The target was ciliary neurotrophic factor from Euacanthomorphacea.

Target sequence: MTNVWFLFFKEVLKQRDYDKSTQLDCEKQRRMNGHVKKMRFQRFLETAATLLYFLLLLAVYSSTSVAASRNQCGKDLRQTLKLTNLVYRETVALTKLYVASQGDGFQQGFCKASVSGIPDPNISGLEPSERIASIYTQLQAFLLHLKQVQEQQENLQPPTSQLLDQLTKVTAYSKRLLVRIKAFYSVLFPNLPLPEPAGGPTTLPPAQNVFQQKVYGCVVLTTYKKLLLNISKERKTLKSKVCGTRRPMNTMNFFR

Starting minibinder: MYELTPEEYKMFYKGAEFYAKKYGFKDADEFIREFGPELLYQFMNSSDKQFEEYIKRRLRKRA

The predicted pose of the binder on its target:
């Protein structure tokens, strides 16, 4: 910015020097009229070229700003999906251990039971920009369900149970994933509030007998596993449809 | 009597099929009949350890 003003003042001083030299010779006034017109046209061309150069610099600045924003979005997305894949693998192992820990008569088919209040893990029906908000609200809901499952299983399992340890581990990883998703959403939508669950506050099931608790935990883990898998499948869509359409700060506001 | 949803009854019956086979009963119906109404209560309200202890205790009385 300072260099542009320096160049402008330099051109003004040159014009003044030319004007002083011509005022002393009346006999050359006809030639000087032609020379003055040629010099005025050259100054106009120099001014127009300077403005064009400045406009080209603004265009280059805008283009590089868009590319940098899209690159950072892609990096943040990749890091978030790496954690998602870790949580998914741990949740697969947790689901198997859960079923094995409920007794010999407890069957994997019981995990297909209907339980109210558990989010639908299908996000592909949403617009790509809305999928991140849905992932955030579903992770919040599943953290409440995971806490309930852990509290219930603490009453059913030995204190040293591998199941309890794995529940703690997946819950901790899921909290880290929620933090990553929250940060990612806030970068993408800085002027929007954090999303709220569409159906209102998460509803935990009312008083359950022991068997209902066993089935509830299985349905929670199986459904959460599906959500995590669905998130991991979103890499291309979120990169192209969310990161790829990201706009930098409005350039008009930049010059205010 | 304990009220079951249709879904809960199906799951109870599947559990009974498993234990019937494990302990040498003809089918789930024989197992349920032999253990009586207390079987359903124990299935719905017992931890894994408690339920197995119940079943083994009842089987020892038959021997």
């Amino acid at each position: 910015m300072t260099n542009v003003w320096f160049l402008f003042f330099k051109e003004v001083l040159k014009q003044r020097d030319y004007d002083k030299s011509t005022q002393l010779d009346c006999e050359k006034q006809r030639r000087m009229n032609g020379h003055v017109k040629k010099m005025r046209f050259q100054r106009f061309l120099e001014t127009a070229a300077t403005l064009l150069y400045f406009l080209l610099l603004l265009a280059v600045y805008s283009s590089t700003s868009v590319a940098a924003s899209r690159n950072q979005c892609g990096k943040d997305l990749r890091q978030t999906l790496k954690l998602t894949n870790l949580v998914y693998r741990e949740t697969v192992a947790l689901t198997k251990l859960y079923v094995a820990s409920q007794g010999d008569g407890f069957q994997q088919g019981f995990c297909k039971a209907s339980v109210s209040g558990i989010p639908d893990p299908n996000i592909s029906g949403l617009e790509p920009s809305e999928r991140i908000a849905s992932i955030y609200t579903q992770l919040q809901a599943f953290l409440l369900h995971l806490k309930q499952v852990q509290e219930q299983q603490e009453n059913l399992q030995p204190p040293t149970s591998q199941l309890l340890d794995q529940l703690t581990k997946v819950t901790a990883y899921s909290k880290r994933l929620l933090v990553r998703i929250k940060a990612f959403y806030s970068v993408l939508f800085p002027n929007l509030p954090l999303p709220e669950p569409a159906g209102g506050p998460t509803t935990l099931p009312p008083a359950q007998n022991v068997f209902q608790q066993k089935v509830y935990g299985c349905v929670v883990l199986t459904t959460y596993k599906k959500l995590l898998l669905n998130i991991s499948k979103e890499r291309k869509t979120l990169k192209s449809k969310v990161c790829g359409t990201r706009r930098p700060m409005n350039t008009m506001n930049f010059f205010r | 009597m304990y009220e079951l949803t249709p879904e809960e009854y199906k799951m109870f019956y599947k559990g009974a099929e498993f234990y019937a086979k494990k302990y040498g009963f003809k089918d789930a119906d024989e197992f349920i009949r032999e253990f009586g109404p207390e079987l359903l209560y124990q299935f719905m309200n017992s931890s894994d350890k408690q339920f197995e202890e119940y079943i083994k205790r009842r089987l020892r009385k038959r021997a």

All structures and binding changes described here were predicted by computation, not measured.

## Step 1

Against the starting design, E8S, F18Y and M44L made predicted binding far worse. The binder's Glu8 had hydrogen-bonded to the target's Gln212, while Phe18 lay against target Asp104 and Gly105, and Met44 against target Phe211. Serine may have been too short to reach Gln212, but no reliable complex emerged to show it. The starting design was kept.

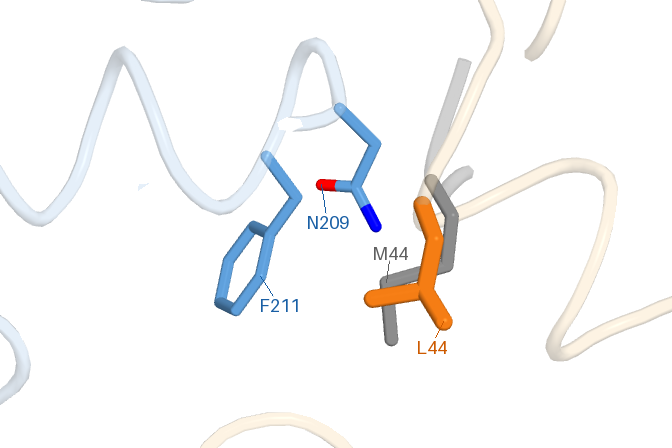
M44L beside target Asn209 and Phe211, with the old side chain gray, the new one orange and target residues blue. The close-ups each come from a single predicted structure, whose polar contacts are dashed; the description keeps to bonds found in a majority of the models.

## Step 2

With E7Q and G15I in the sequence, predicted affinity was about unchanged. Gln7 kept glutamate's contacts with the target's Ala113 and Ser114. In the first helix, Ile15 packed against target Gly105, Phe110 and Phe211, which glycine had hardly or never touched. However, binder residues 14 and 19 lost hydrogen bonds, perhaps offsetting the added packing. Neither mutation was retained.

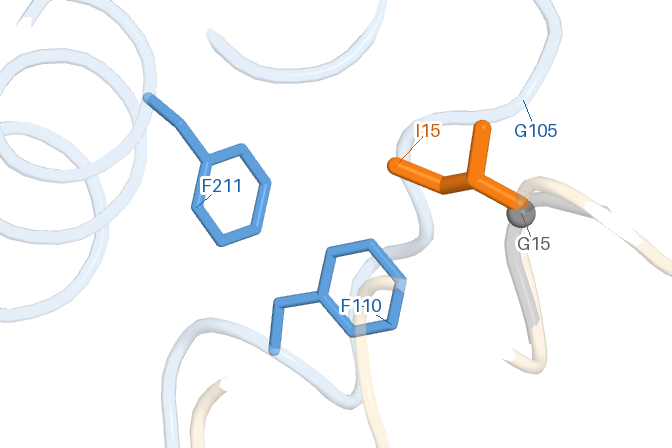
G15I with target Gly105, Phe110 and Phe211.

## Step 3

Modelled engagement of the target by the K14Q and S47T variant intensified. Gln14, like lysine, packed on the target's Phe110 and hydrogen-bonded through its backbone to target Gln107. In a binder loop, Thr47 rested on target Leu156, which serine had only grazed. Its extra methyl group plausibly suited that nonpolar neighbor, although neither mutation was tested alone. This became the best design so far.

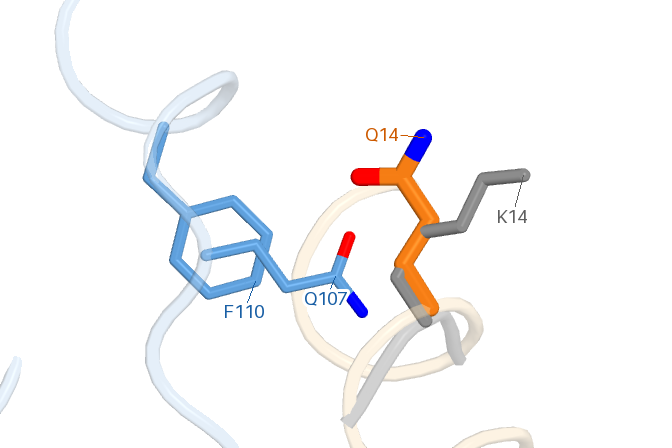
K14Q with target Gln107 and Phe110.

## Step 4

For Y19N, K22R and N45S, the predicted effect on binding was strongly unfavorable, and all three were discarded. Tyr19 had covered the target's Gly105 and hydrogen-bonded to its backbone, Lys22 had formed a salt bridge with target Asp104, and Asn45 had been peripheral. The variant could not be placed reliably. Since arginine preserved the charge, losing the tyrosine ring seemed the likelier cause.

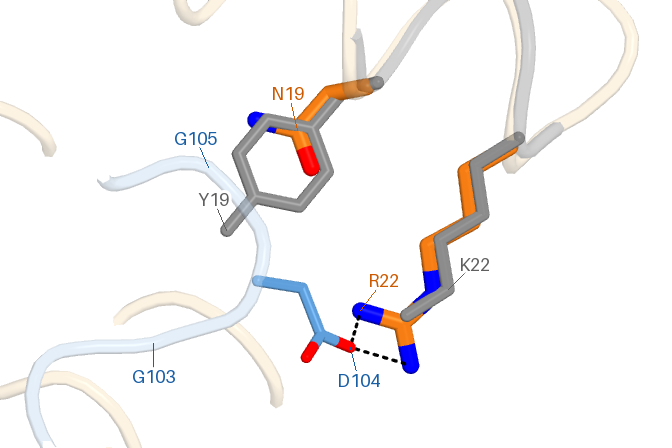
Y19N and K22R with target Gly103, Asp104 and Gly105.

## Step 5

E7Q, M44L and D48G brought a predicted gain in binding and were carried forward. Gln7 again preserved its contacts. Leu44 kept methionine's packing on the target's Phe211 and its backbone hydrogen bonds to target Val210 and Phe211. Gly48 largely gave up aspartate's contact with target Gln102 and Gly103, while the binder's Glu52 came to touch target Asp104. Removing an acid near this acidic loop may have helped, though the credit could not be divided.

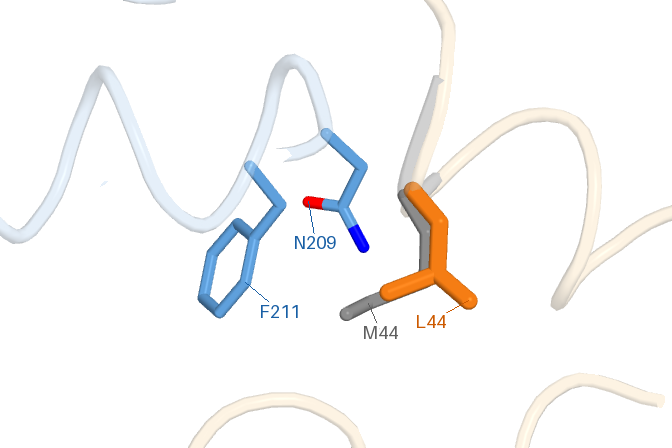
M44L with target Asn209 and Phe211.

## Step 6

Compared with the best design so far, Q7L, F18N, K22R and F43E were predicted to bind far worse and were dropped. No dependable pose was found. Two binder rings had been removed: Phe18 from the target's Asp104 and Gly105, and Phe43, in the third helix, from target Phe211. A charged glutamate was probably a poor partner for that aromatic surface.

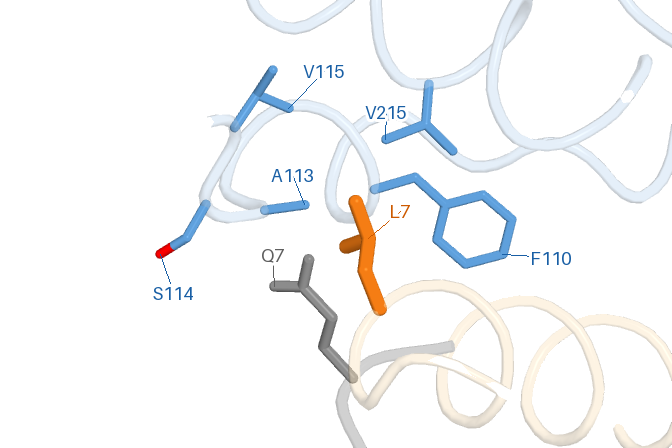
Q7L laid onto the earlier design's pose, with target Phe110, Ala113, Ser114, Val115 and Val215.

## Step 7

Once E8N, Y19T and S46N were introduced, expected affinity fell sharply, leaving no trustworthy complex and nothing to retain. Ser46 had bonded to the target's Lys214 through its backbone, which asparagine could in principle also do. The shorter side chains at 8 and 19 were more suspect, since they might not have reached target Gln212 and Gly105.

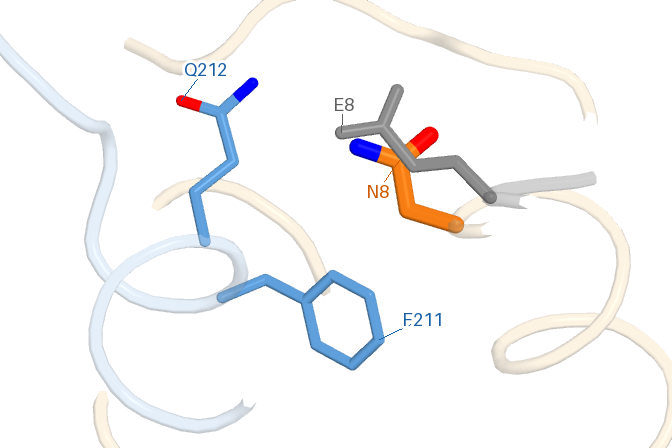
E8N laid onto the earlier design's pose, with target Phe211 and Gln212.

## Step 8

The variant with E3K, S46A, E52D and Y54W engaged the target more strongly in the prediction and became the best design so far. Binder positions 3 and 54 made no steady target contact before or after. Ala46 kept the backbone bond to target Lys214, so serine's hydroxyl appeared dispensable.

In the fourth helix, the shorter Asp52 added packing on target Gly103 and a hydrogen bond to the backbone of target Asp104. That fit may have outweighed both the continuing closeness of the two acids and Leu44's lost packing on target Phe211.

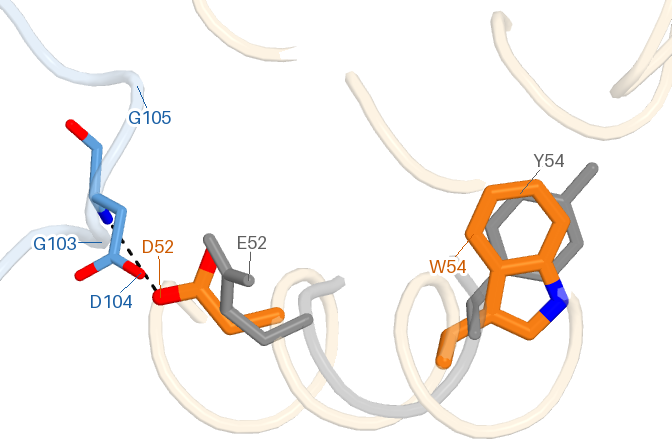
E52D and Y54W, shown with target Gly103, Asp104 and Gly105.

## Step 9

The computed verdict on E8S and T47M was strongly unfavorable, and the pair was set aside. Serine again replaced the partner of the target's Gln212, and the longer methionine might have crowded target Leu156, where threonine had fitted. Without a credible pose, the two explanations could not be separated.

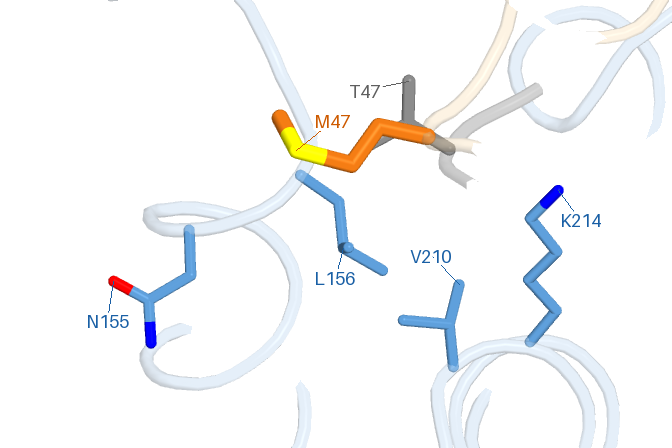
T47M with target Asn155, Leu156, Val210 and Lys214.

## Step 10

F43Y, L44N and A46V produced a large predicted loss, with no settled binding arrangement, and were rejected. Phe43 had packed on the target's Phe211, while residues 44 and 46 had bonded through their backbones to target Val210, Phe211 and Lys214. Added polarity beside Phe211, or a branched valine distorting the binder's loop, could have disturbed this close fit.

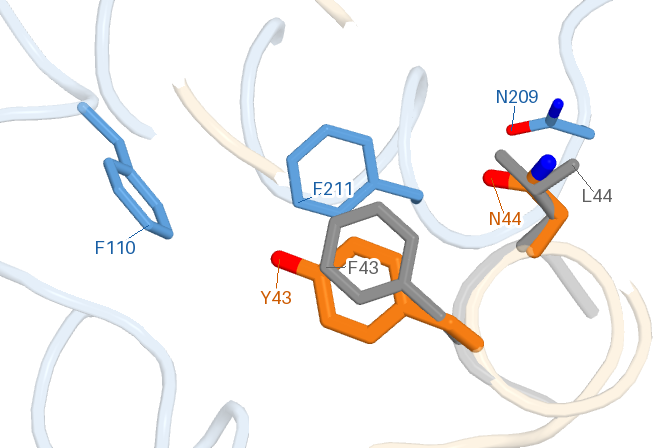
L44N and F43Y with target Phe110, Asn209 and Phe211.

## Step 11

Q7K, E8A, F18Y and L44I made modelled binding far worse and were not kept. The new contacts could not be determined. Alanine had no group to continue Glu8's hydrogen bond to the target's Gln212, and isoleucine, branching close to the main chain, may have strained the backbone pairing with target Val210 and Phe211.

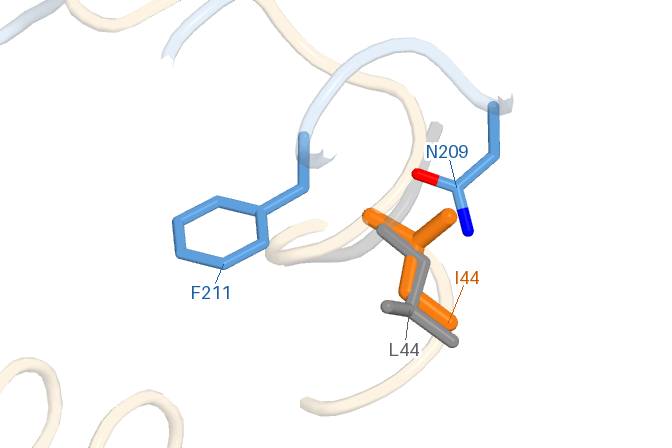
L44I laid onto the earlier design's pose, with target Asn209 and Phe211.

## Step 12

With Q7R and E8N, predicted affinity was much lower, so the best design so far stood. These first-helix neighbors had held the target's Ala113, Ser114 and Gln212, but the variant found no convincing placement. The recurring losses on replacing Glu8 suggested that its reach and charge mattered, though Arg7 could also have contributed.

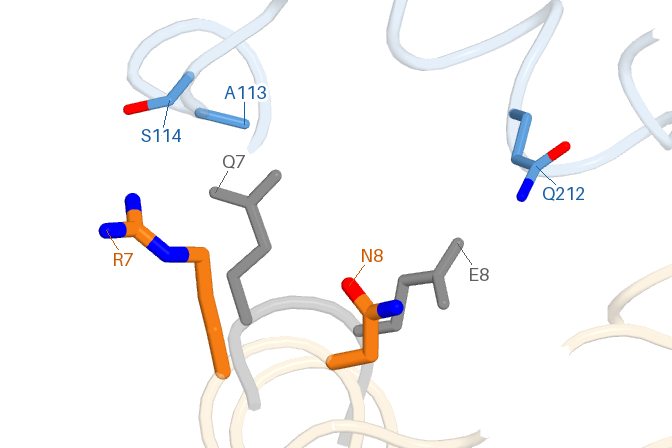
Q7R and E8N laid onto the earlier design's pose, with target Ala113, Ser114 and Gln212.

## Step 13

Predicted engagement waned greatly with Q14A, F18W, Y19N and G48S, and none was adopted. Ala14 and Trp18 kept their predecessors' contacts, and Ser48 only brushed the target. Asn19, however, lost tyrosine's packing on target Asp104 and Gly105 and its bond to the Gly105 backbone. The binder's Asp52 also let go of target Gly103 and Asp104. The large tyrosine may therefore have helped seat this whole target loop.

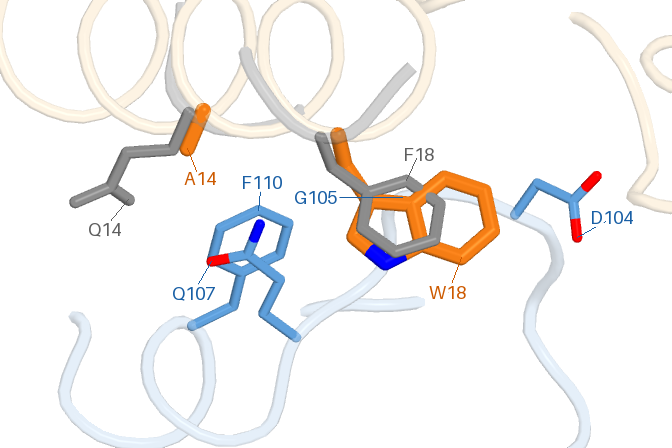
F18W and Q14A with target Asp104, Gly105, Gln107 and Phe110.

## Step 14

For Y19H, F43K, A46R and T47R, the binding prediction was highly unfavorable, and they were abandoned. No reliable structure resulted. Long cationic side chains replaced the partners of the target's Phe211 and Leu156 and may have been repelled by target Lys214. Histidine also lacked tyrosine's reach toward target Gly105.

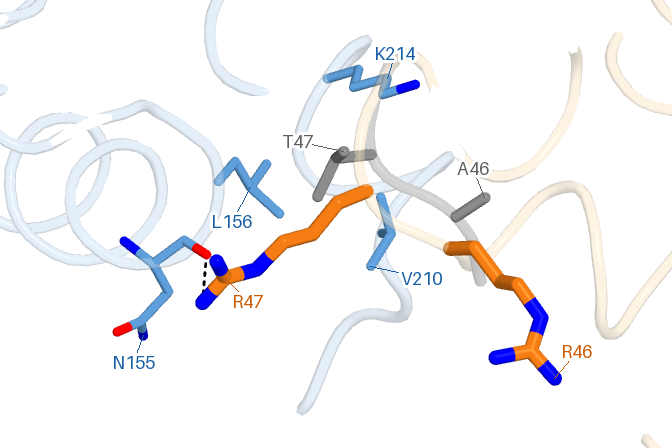
T47R and A46R with target Asn155, Leu156, Val210 and Lys214.

## Step 15

Q7L, M11L and N45Y gave a steep loss in computed binding and went no further. Leu7 still touched the target's Ala113 but could not hydrogen-bond to the backbone of target Ser114. Leu11 retained target Phe110 and Phe211 but lost Val215, which the longer methionine had reached. New contacts from binder Tyr45 and Tyr2 to target Asn209, and from Glu8 to target Phe211, apparently did not compensate.

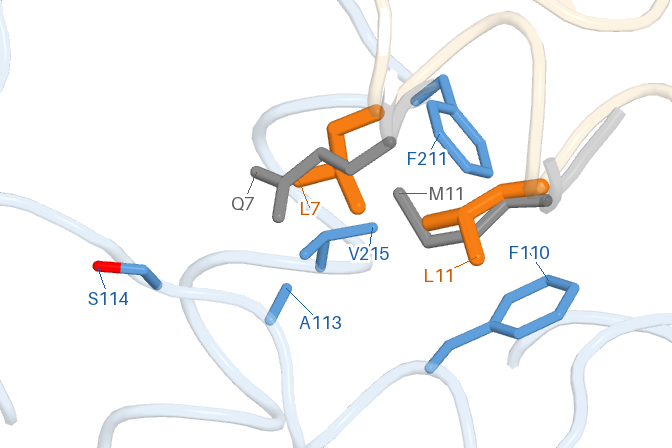
M11L and Q7L with target Phe110, Ala113, Ser114, Phe211 and Val215.

## Step 16

E8R and D52L were predicted to bind far worse than the best design so far and were discarded. Arginine reversed the charge facing the target's Gln212. Leucine removed the like-charge pairing with target Asp104, but also the side chain able to bond to its backbone. With no dependable pose, either could have been responsible.

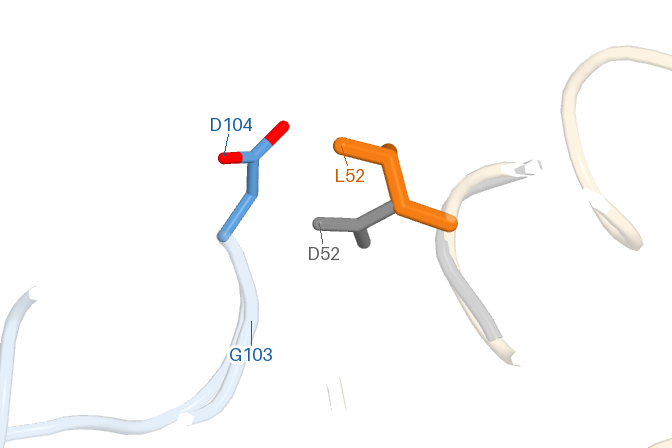
D52L laid onto the earlier design's pose, with target Gly103 and Asp104.

## What the predictions favored

The best design overall came from step 8 and carried E3K, E7Q, K14Q, M44L, S46A, S47T, D48G, E52D and Y54W. It had a confidently modelled interface and far better predicted binding than the start.

Final minibinder: MYKLTPQEYKMFYQGAEFYAKKYGFKDADEFIREFGPELLYQFLNATGKQFDEWIKRRLRKRA

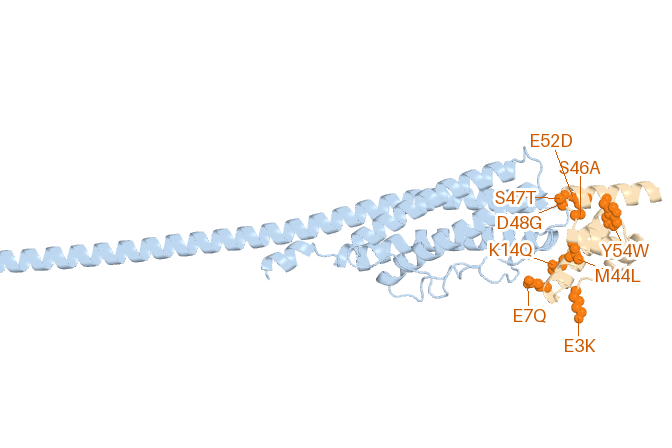
The final complex, with the target pale blue, the binder pale orange and side chains that differ from the start as orange spheres.

Because mutations always came in groups, individual preferences remained inferences. Against the target's Phe110, Phe211 and Val215, the predictions favored nonpolar side chains: a long methionine at binder position 11 and phenylalanine at 43. Nearby, they favored glutamate at 8 for target Gln212, and glutamine or glutamate at 7 for the backbone of target Ser114.

The target loop from Gly103 to Gly105 suited the binder's aromatic Phe18 and Tyr19, a positive Lys22 opposite target Asp104, and a short hydrogen-bonding Asp52, with glycine at 48. Binder positions 14, 44 and 46 bonded through their backbones and accommodated glutamine, leucine and alanine, respectively, while a compact Thr47 met target Leu156.

The changes to avoid were replacing Glu8, shrinking Tyr19, putting charge or polarity at 43, and adding bulk at 46 and 47. Every variant containing one of these was predicted to bind far worse.